Binder mutations against a DUF985 domain-containing protein

The binder covers a patch of the Actinomycetes DUF985 domain-containing protein where strands, loops and a little helix present prolines and phenylalanines among charged residues. All structures and outcomes here come from computation, not measurement.

Target sequence: MSERPELAEALDLQPHPEGGWFRETYRSPVEFEPDGYDGARASATAIHFLLLPHEKSAPHTVRSDEIWLWQRGGPLLLNIGGDEVILGPDVERGQLLQAVVPAGVSQAARPAGDDYVLVSCVVAPGFDFADFRLD

Starting minibinder, 89 residues: LEQERLKLEMIINAFERYGSEELVRKGKRVYDLVVRFAAGQSEERARELRAAFEELLEAILRNYKDEGTKQLHYRGIERMRRQILRPYQ

This is the structural model for those sequences.
Amino acid sequence: MSERPELAEALDLQPHPEGGWFRETYRSPVEFEPDGYDGARASATAIHFLLLPHEKSAPHTVRSDEIWLWQRGGPLLLNIGGDEVILGPDVERGQLLQAVVPAGVSQAARPAGDDYVLVSCVVAPGFDFADFRLD
Amino acid sequence: LEQERLKLEMIINAFERYGSEELVRKGKRVYDLVVRFAAGQSEERARELRAAFEELLEAILRNYKDEGTKQLHYRGIERMRRQILRPYQ
Repeated sequence: MSERPELAEALDLQPHPEGGWFRETYRSPVEFEPDGYDGARASATAIHFLLLPHEKSAPHTVRSDEIWLWQRGGPLLLNIGGDEVILGPDVERGQLLQAVVPAGVSQAARPAGDDYVLVSCVVAPGFDFADFRLD
Repeated sequence: LEQERLKLEMIINAFERYGSEELVRKGKRVYDLVVRFAAGQSEERARELRAAFEELLEAILRNYKDEGTKQLHYRGIERMRRQILRPYQ
């Protein structure tokens, strides 16, 4: 239960409540109070996010836009409001290097194949668990 | 209270994967007390639940080395406490 994958160890990633492994790599020191939020938020946050082949990001919504940016490994299936896209390196075959999940739209993700997937996720206004809801 | 219970389950699973027995124990204590509180609210149950939340918040500060992960869990649990215990503030 406590053993970390080698890549998670190398990047000092911890288990994420929604699934997978993460570390917050950026939290903007610029804060504001966006309309419709409960209090202040950083202008943006970013994480490393790792999914092993059997792992997934469970279906959920976030109050802010979330940008998924493919970094390493295999392709990722990203469900955006019922539509699937594939993030990955093979731009020639229509894989996307990045995609935006609009605020309030349901999202879920899993590796498309047998490889791990490493992405970055940027949330703006910045992530707060109060803005997160499970489907 | 359904969303808060589901979030607690997810957070406890993250504690298990992190490997801290203290976090798991205190997380499960909070979960059990949230279930009890949802079944019948009272000042006594509110006080008990508040104490359990405080113990869990302190355990988060002690157990996580990474500041980002620590703050994710701390803020999440703190906001959850506020939401659940609002009538007993």

Binder helix 1 lies against target P15, P17, F129, F132 and L134, while helix 4 meets target P17, F22, F127 and D128. Each step mutates the incumbent, the best design so far.

1. What does R17E do in binder helix 1? Prediction: The variant ranks worse than the start. Binder R17 rests on target P15 and hydrogen-bonds to the H16 and G20 backbone. Glutamate cannot donate such bonds, a likely cause, though the variant cannot be placed reliably.

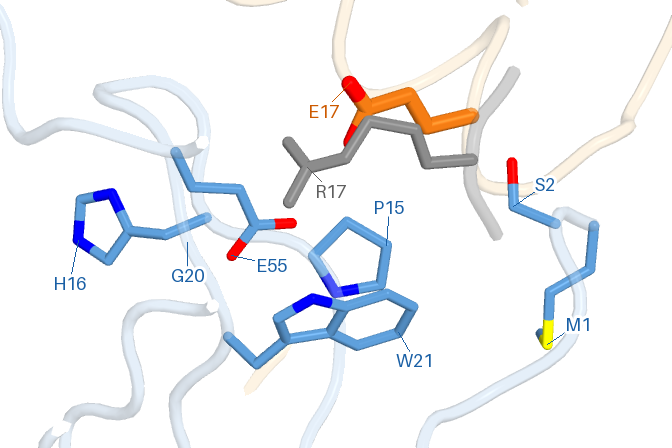
R17E near target P15, H16 and G20, with the old side chain gray, the new one orange and target residues blue. Dashes in these pictures mark polar contacts in a single prediction; a bond that most other predictions lack is treated as absent in the text.

2. How does Q3V+R17W+R82N fare? Prediction: It ranks far worse. Binder Q3 contacts target R133 and L134, binder R17 bonds to the target backbone, and binder R82 pairs with target D38. Losing polar anchors may be responsible, but no dependable model shows the new contacts.

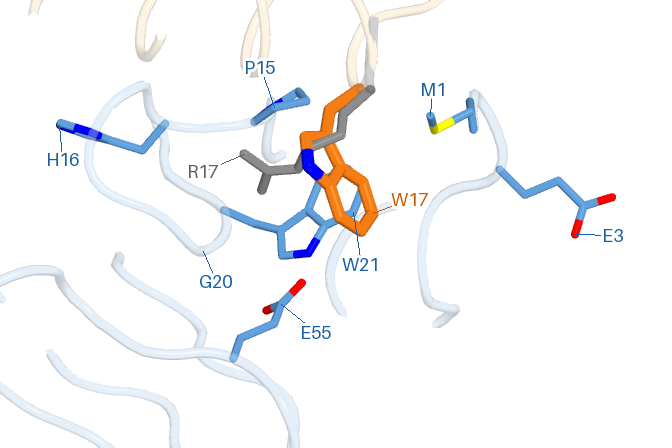
R17W, overlaid on the earlier design's pose, near target P15, H16 and G20.

3. What follows from M10L+Y18L+G76I? Prediction: Predicted affinity falls. Binder M10 nestles among target P17, E18, F132 and L134, binder Y18 covers target Q14 and P15, and binder G76 grazes target F129. Branched replacements may fit poorly, although their placement is uncertain.

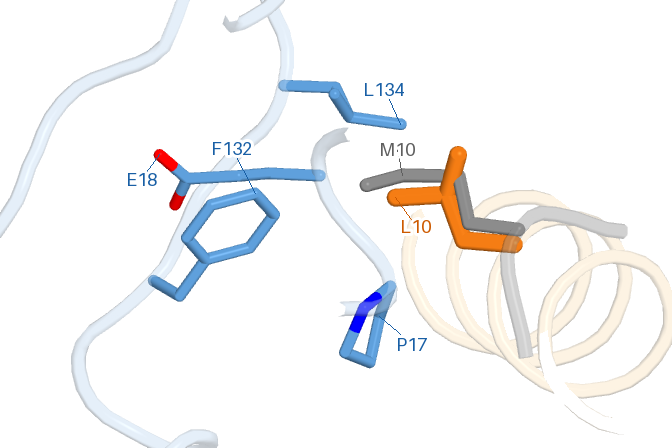
M10L near target P17, E18, F132 and L134.

4. Where does L6F+K7G+R79K rank? Prediction: Far worse than the start. Binder L6 touches target L134, binder K7 bonds to the backbone of target F129 and F132, and binder R79 forms salt bridges with target D38 and D128. Glycine lacks lysine's amine and may loosen helix 1, but no trustworthy pose is available to check this.

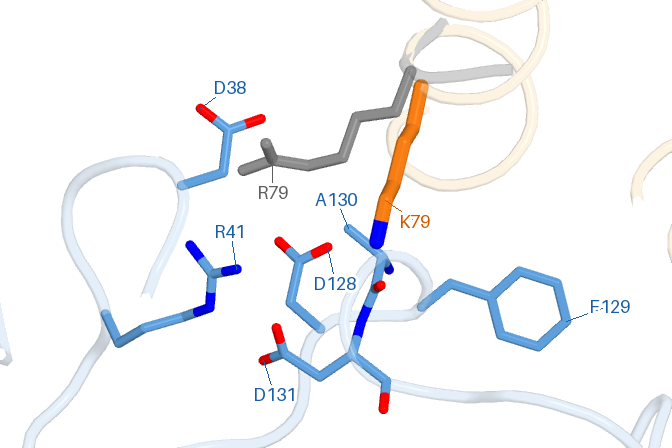
R79K, overlaid on the earlier design's pose, near target D38, R41 and D128.

5. What does L72F do in helix 4? Prediction: Predicted affinity rises sharply, and this becomes the incumbent. Like leucine, phenylalanine contacts target P17, F22 and F127, but its broad ring probably fills this aromatic, proline-lined site more fully. Binder R86 also gains a salt bridge with target D38.

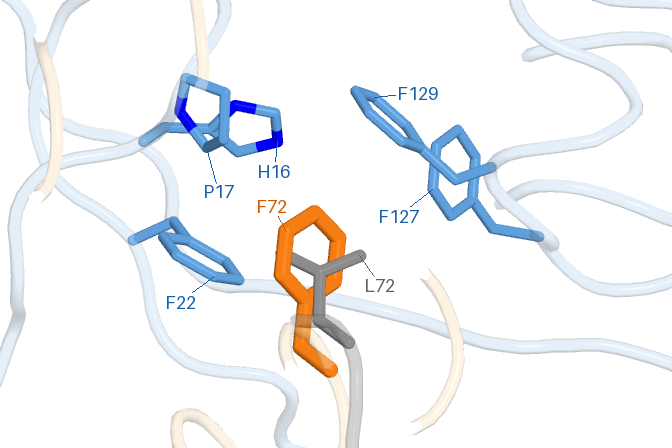
L72F near target P17, F22 and F127.

6. How does Y18K+H73F+R79S compare? Prediction: It outperforms the incumbent in silico, and all three mutations carry forward. Binder K18 keeps contact with target P15 and hydrogen-bonds to Q14. Binder F73 reaches target F22 as well as P17. Binder S79 trades arginine's salt bridges for a hydrogen bond to target D128, removing a positive charge near target R41. Binder Y64 and Q83 newly touch target Q14 and A130, respectively. No mutation earns sole credit.

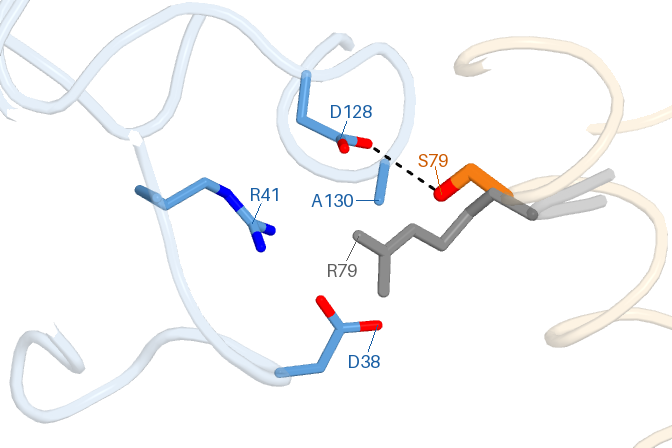
R79S near target D38, R41, D128 and A130.

7. What happens with K7L+R82K+Q83M? Prediction: Predicted affinity is about level, so the incumbent stays. Binder L7 replaces backbone hydrogen bonds with nonpolar contact on target F129 and F132. Binder K82 gains a salt bridge to target D38, and binder M83 keeps contact with target A130. Gains and losses may cancel.

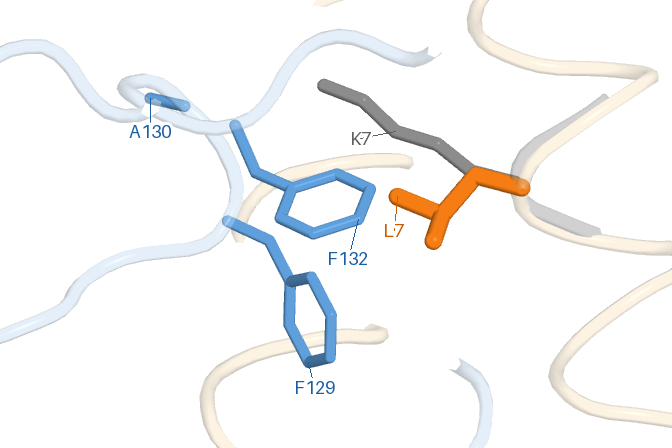
K7L near target F129, A130 and F132.

8. What is the effect of K7R+M10R+G76L? Prediction: Predicted affinity is much lower. Binder R10 pairs with target E18 but abandons F132 and L134, suggesting that a salt bridge cannot replace methionine's nonpolar packing. Binder R7 loses the backbone bond to target F129, which binder L76 now contacts and binder I11 no longer does. Any of these could contribute.

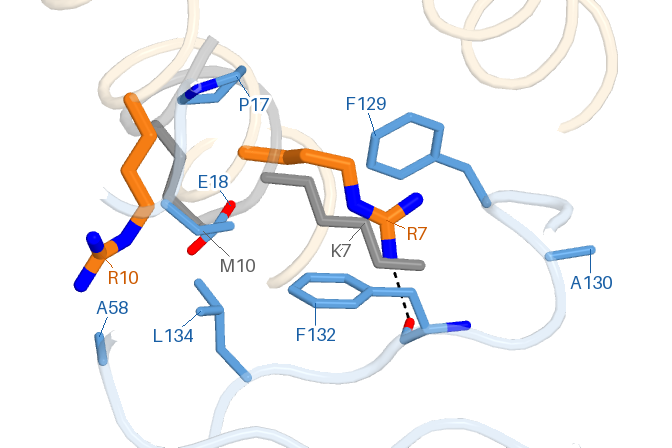
M10R and K7R near target E18, F129, F132 and L134.

9. How does I11N+R17E+G68I perform? Prediction: It comes out behind in the prediction. Polar binder N11 loses target F129, and binder E17 keeps target P15 but drops the H16 and G20 backbone bonds, consistent with step 1. New contact between binder I68 and target E24 apparently does not compensate.

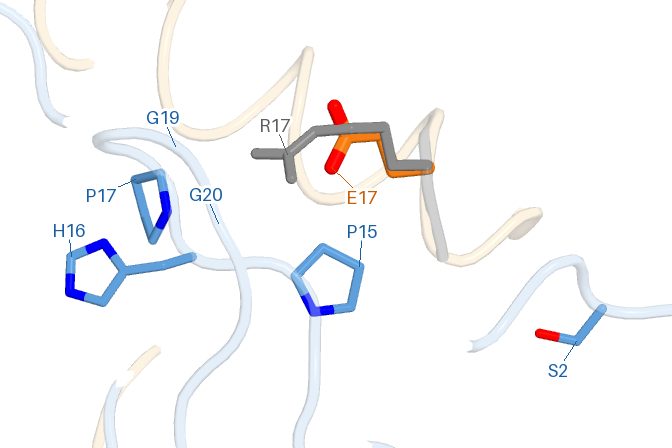
R17E near target S2, P15, H16 and G20.

10. What does V24E do in helix 2? Prediction: The ranking is essentially unchanged, and the mutation is not kept. Neither side chain makes lasting contact with the target, which probably explains the tolerance. Elsewhere, binder D66 gains a salt bridge to target R23 without evident benefit.

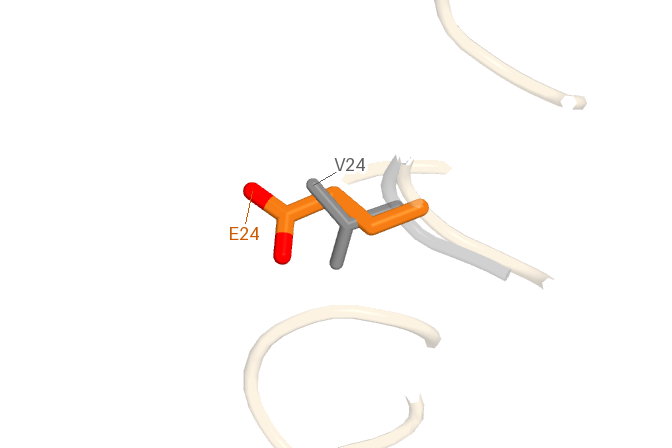
V24E, with no target residue close enough to draw.

11. Where does A14V+F72G+R75E land? Prediction: Far behind in the prediction. Binder A14 sits against target P15 and P17, binder F72 against target P17, F22 and F127, and binder R75 beside target R27. Deleting the ring and enlarging alanine plausibly outweigh any relief of charge repulsion, though the new arrangement is unresolved.

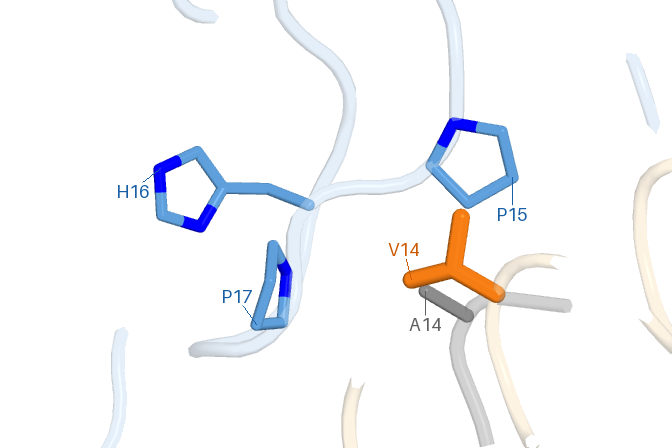
A14V near target P15, H16 and P17.

12. What about A14I alone? Prediction: Predicted affinity falls steeply. Isoleucine still touches target P15 and P17, but binder L6 loses target L134, and binder M10 loses target E18 and F132. The extra bulk seems to lever helix 1 away.

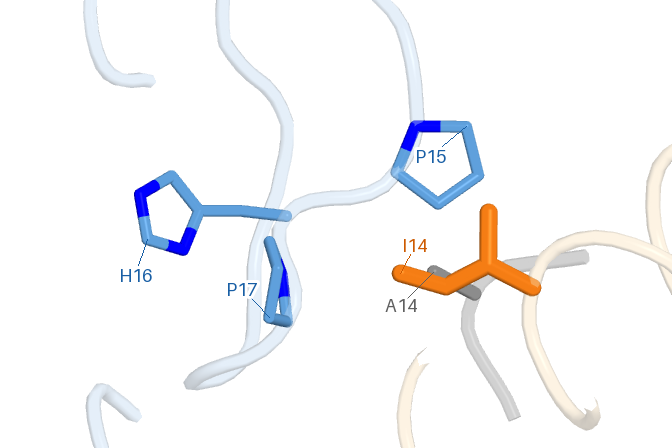
A14I near target P15, H16 and P17.

13. How does K18R+Y64F+F73A fare? Prediction: It underperforms in silico. Binder R18 preserves lysine's contacts, whereas binder F64 leaves target Q14 and binder A73 cannot reach target P17 or F22. Binder F72 also loses target P17. Thinner packing is the likely cost.

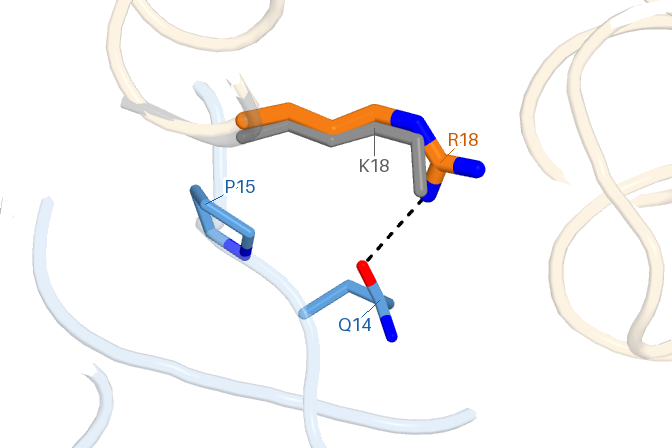
K18R near target Q14 and P15.

14. What follows from F73P+R75K+S79K in helix 4? Prediction: The design ranks far worse. Binder P73 and K75 hold no stable target contacts, and proline may distort the helix. Binder K79 pairs with target D128 but returns positive charge near target R41. These effects cannot be separated.

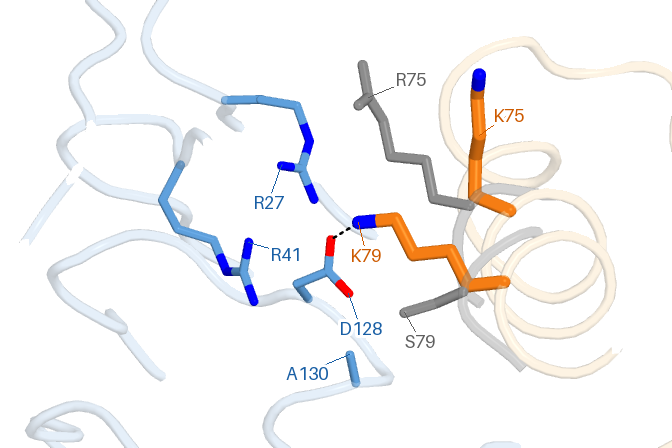
S79K and R75K near target R27, R41 and D128.

15. What does the loop mutation D66Q do? Prediction: Predicted affinity holds roughly steady, and the incumbent remains. Glutamine keeps contact with target R23 and touches target D12 without aspartate's like charge, suggesting that this repulsion costs little.

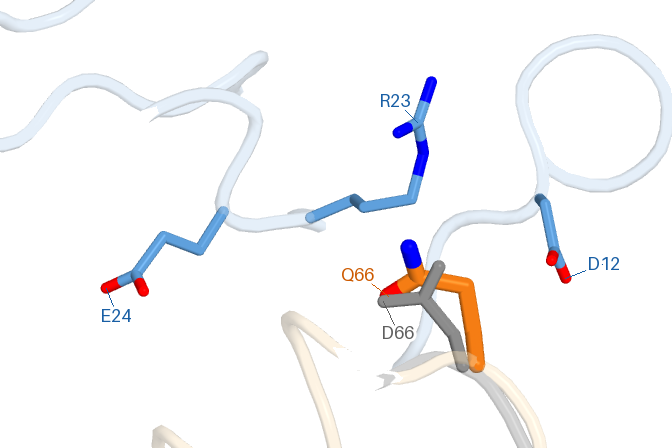
D66Q near target D12, R23 and E24.

16. How does G19Y, just after helix 1, compare? Prediction: It roughly ties with the incumbent and is not adopted. Glycine only brushes target M1 and S2, and tyrosine finds no consistent partner, so its ring appears to add nothing.

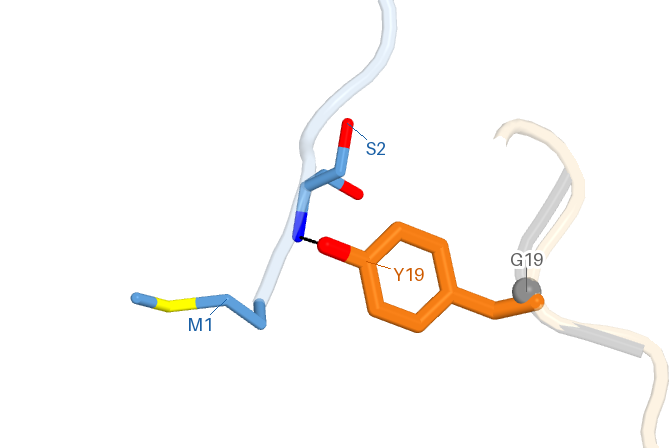
G19Y near target M1 and S2.

17. What happens with K18R alone? Prediction: It ranks about the same, so lysine stays. Both long, basic side chains hydrogen-bond to target Q14 and lie against P15. This points to Y64F, F73A or both as the cause of the decline in step 13.

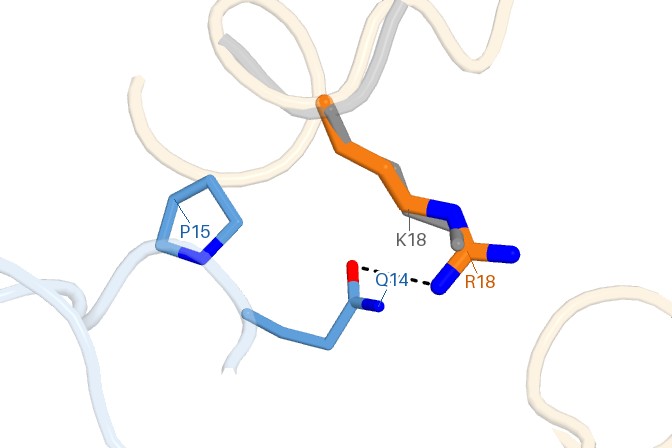
K18R beside target Q14 and P15.

18. What is the effect of I11L+A14G+T69G? Prediction: Predicted affinity is far lower. Binder L11 keeps target F129 but loses P17, binder G14 loses both target prolines, and binder G69 gives up target F22 and scarcely reaches Q14. Lost packing and the flexibility of glycine in helices may both matter.

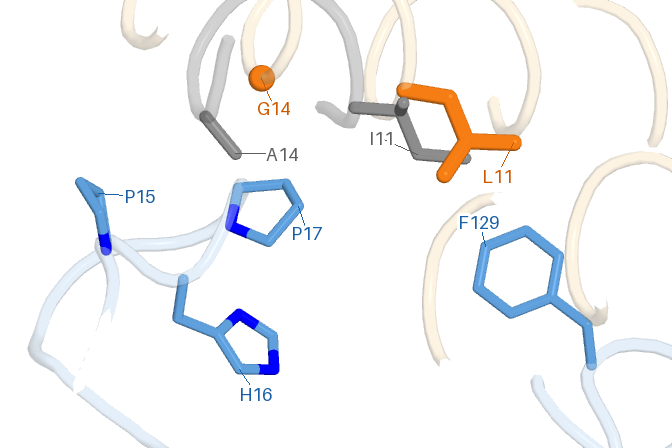
I11L and A14G near target P15, P17 and F129.

The best design overall is the incumbent from step 6. It carries Y18K+L72F+H73F+R79S, ranks far better than the start and has a confidently predicted interface.

Final sequence: LEQERLKLEMIINAFERKGSEELVRKGKRVYDLVVRFAAGQSEERARELRAAFEELLEAILRNYKDEGTKQFFYRGIESMRRQILRPYQ

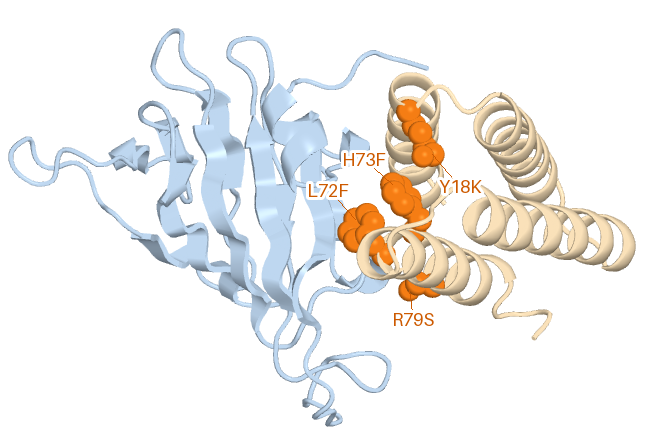
The final complex, with the target pale blue, the binder pale orange and side chains that differ from the start as orange spheres.

The predictions favor close nonpolar packing around target P17, F22 and F127. Phenylalanine at binder position 72 has the clearest support, while a second at 73 is supported only by combined mutations. On helix 1, they favor small alanine at 14 against the target's prolines and arginine at 17 to bond to its backbone. Grouped mutations also suggest keeping binder M10 and I11 for nonpolar contact and T69 for packing. Binder position 18 accepts lysine or arginine, and serine at 79 offers a hydrogen bond without charge repulsion.

The predictions disfavor bulk at binder position 14 and glutamate at 17. With less certainty, they also disfavor charge at 10, removal of the rings at 72 and 73, and glycine or proline in place of helical contact residues. The mutations tried at peripheral binder positions 19, 24 and 66 make little predicted difference.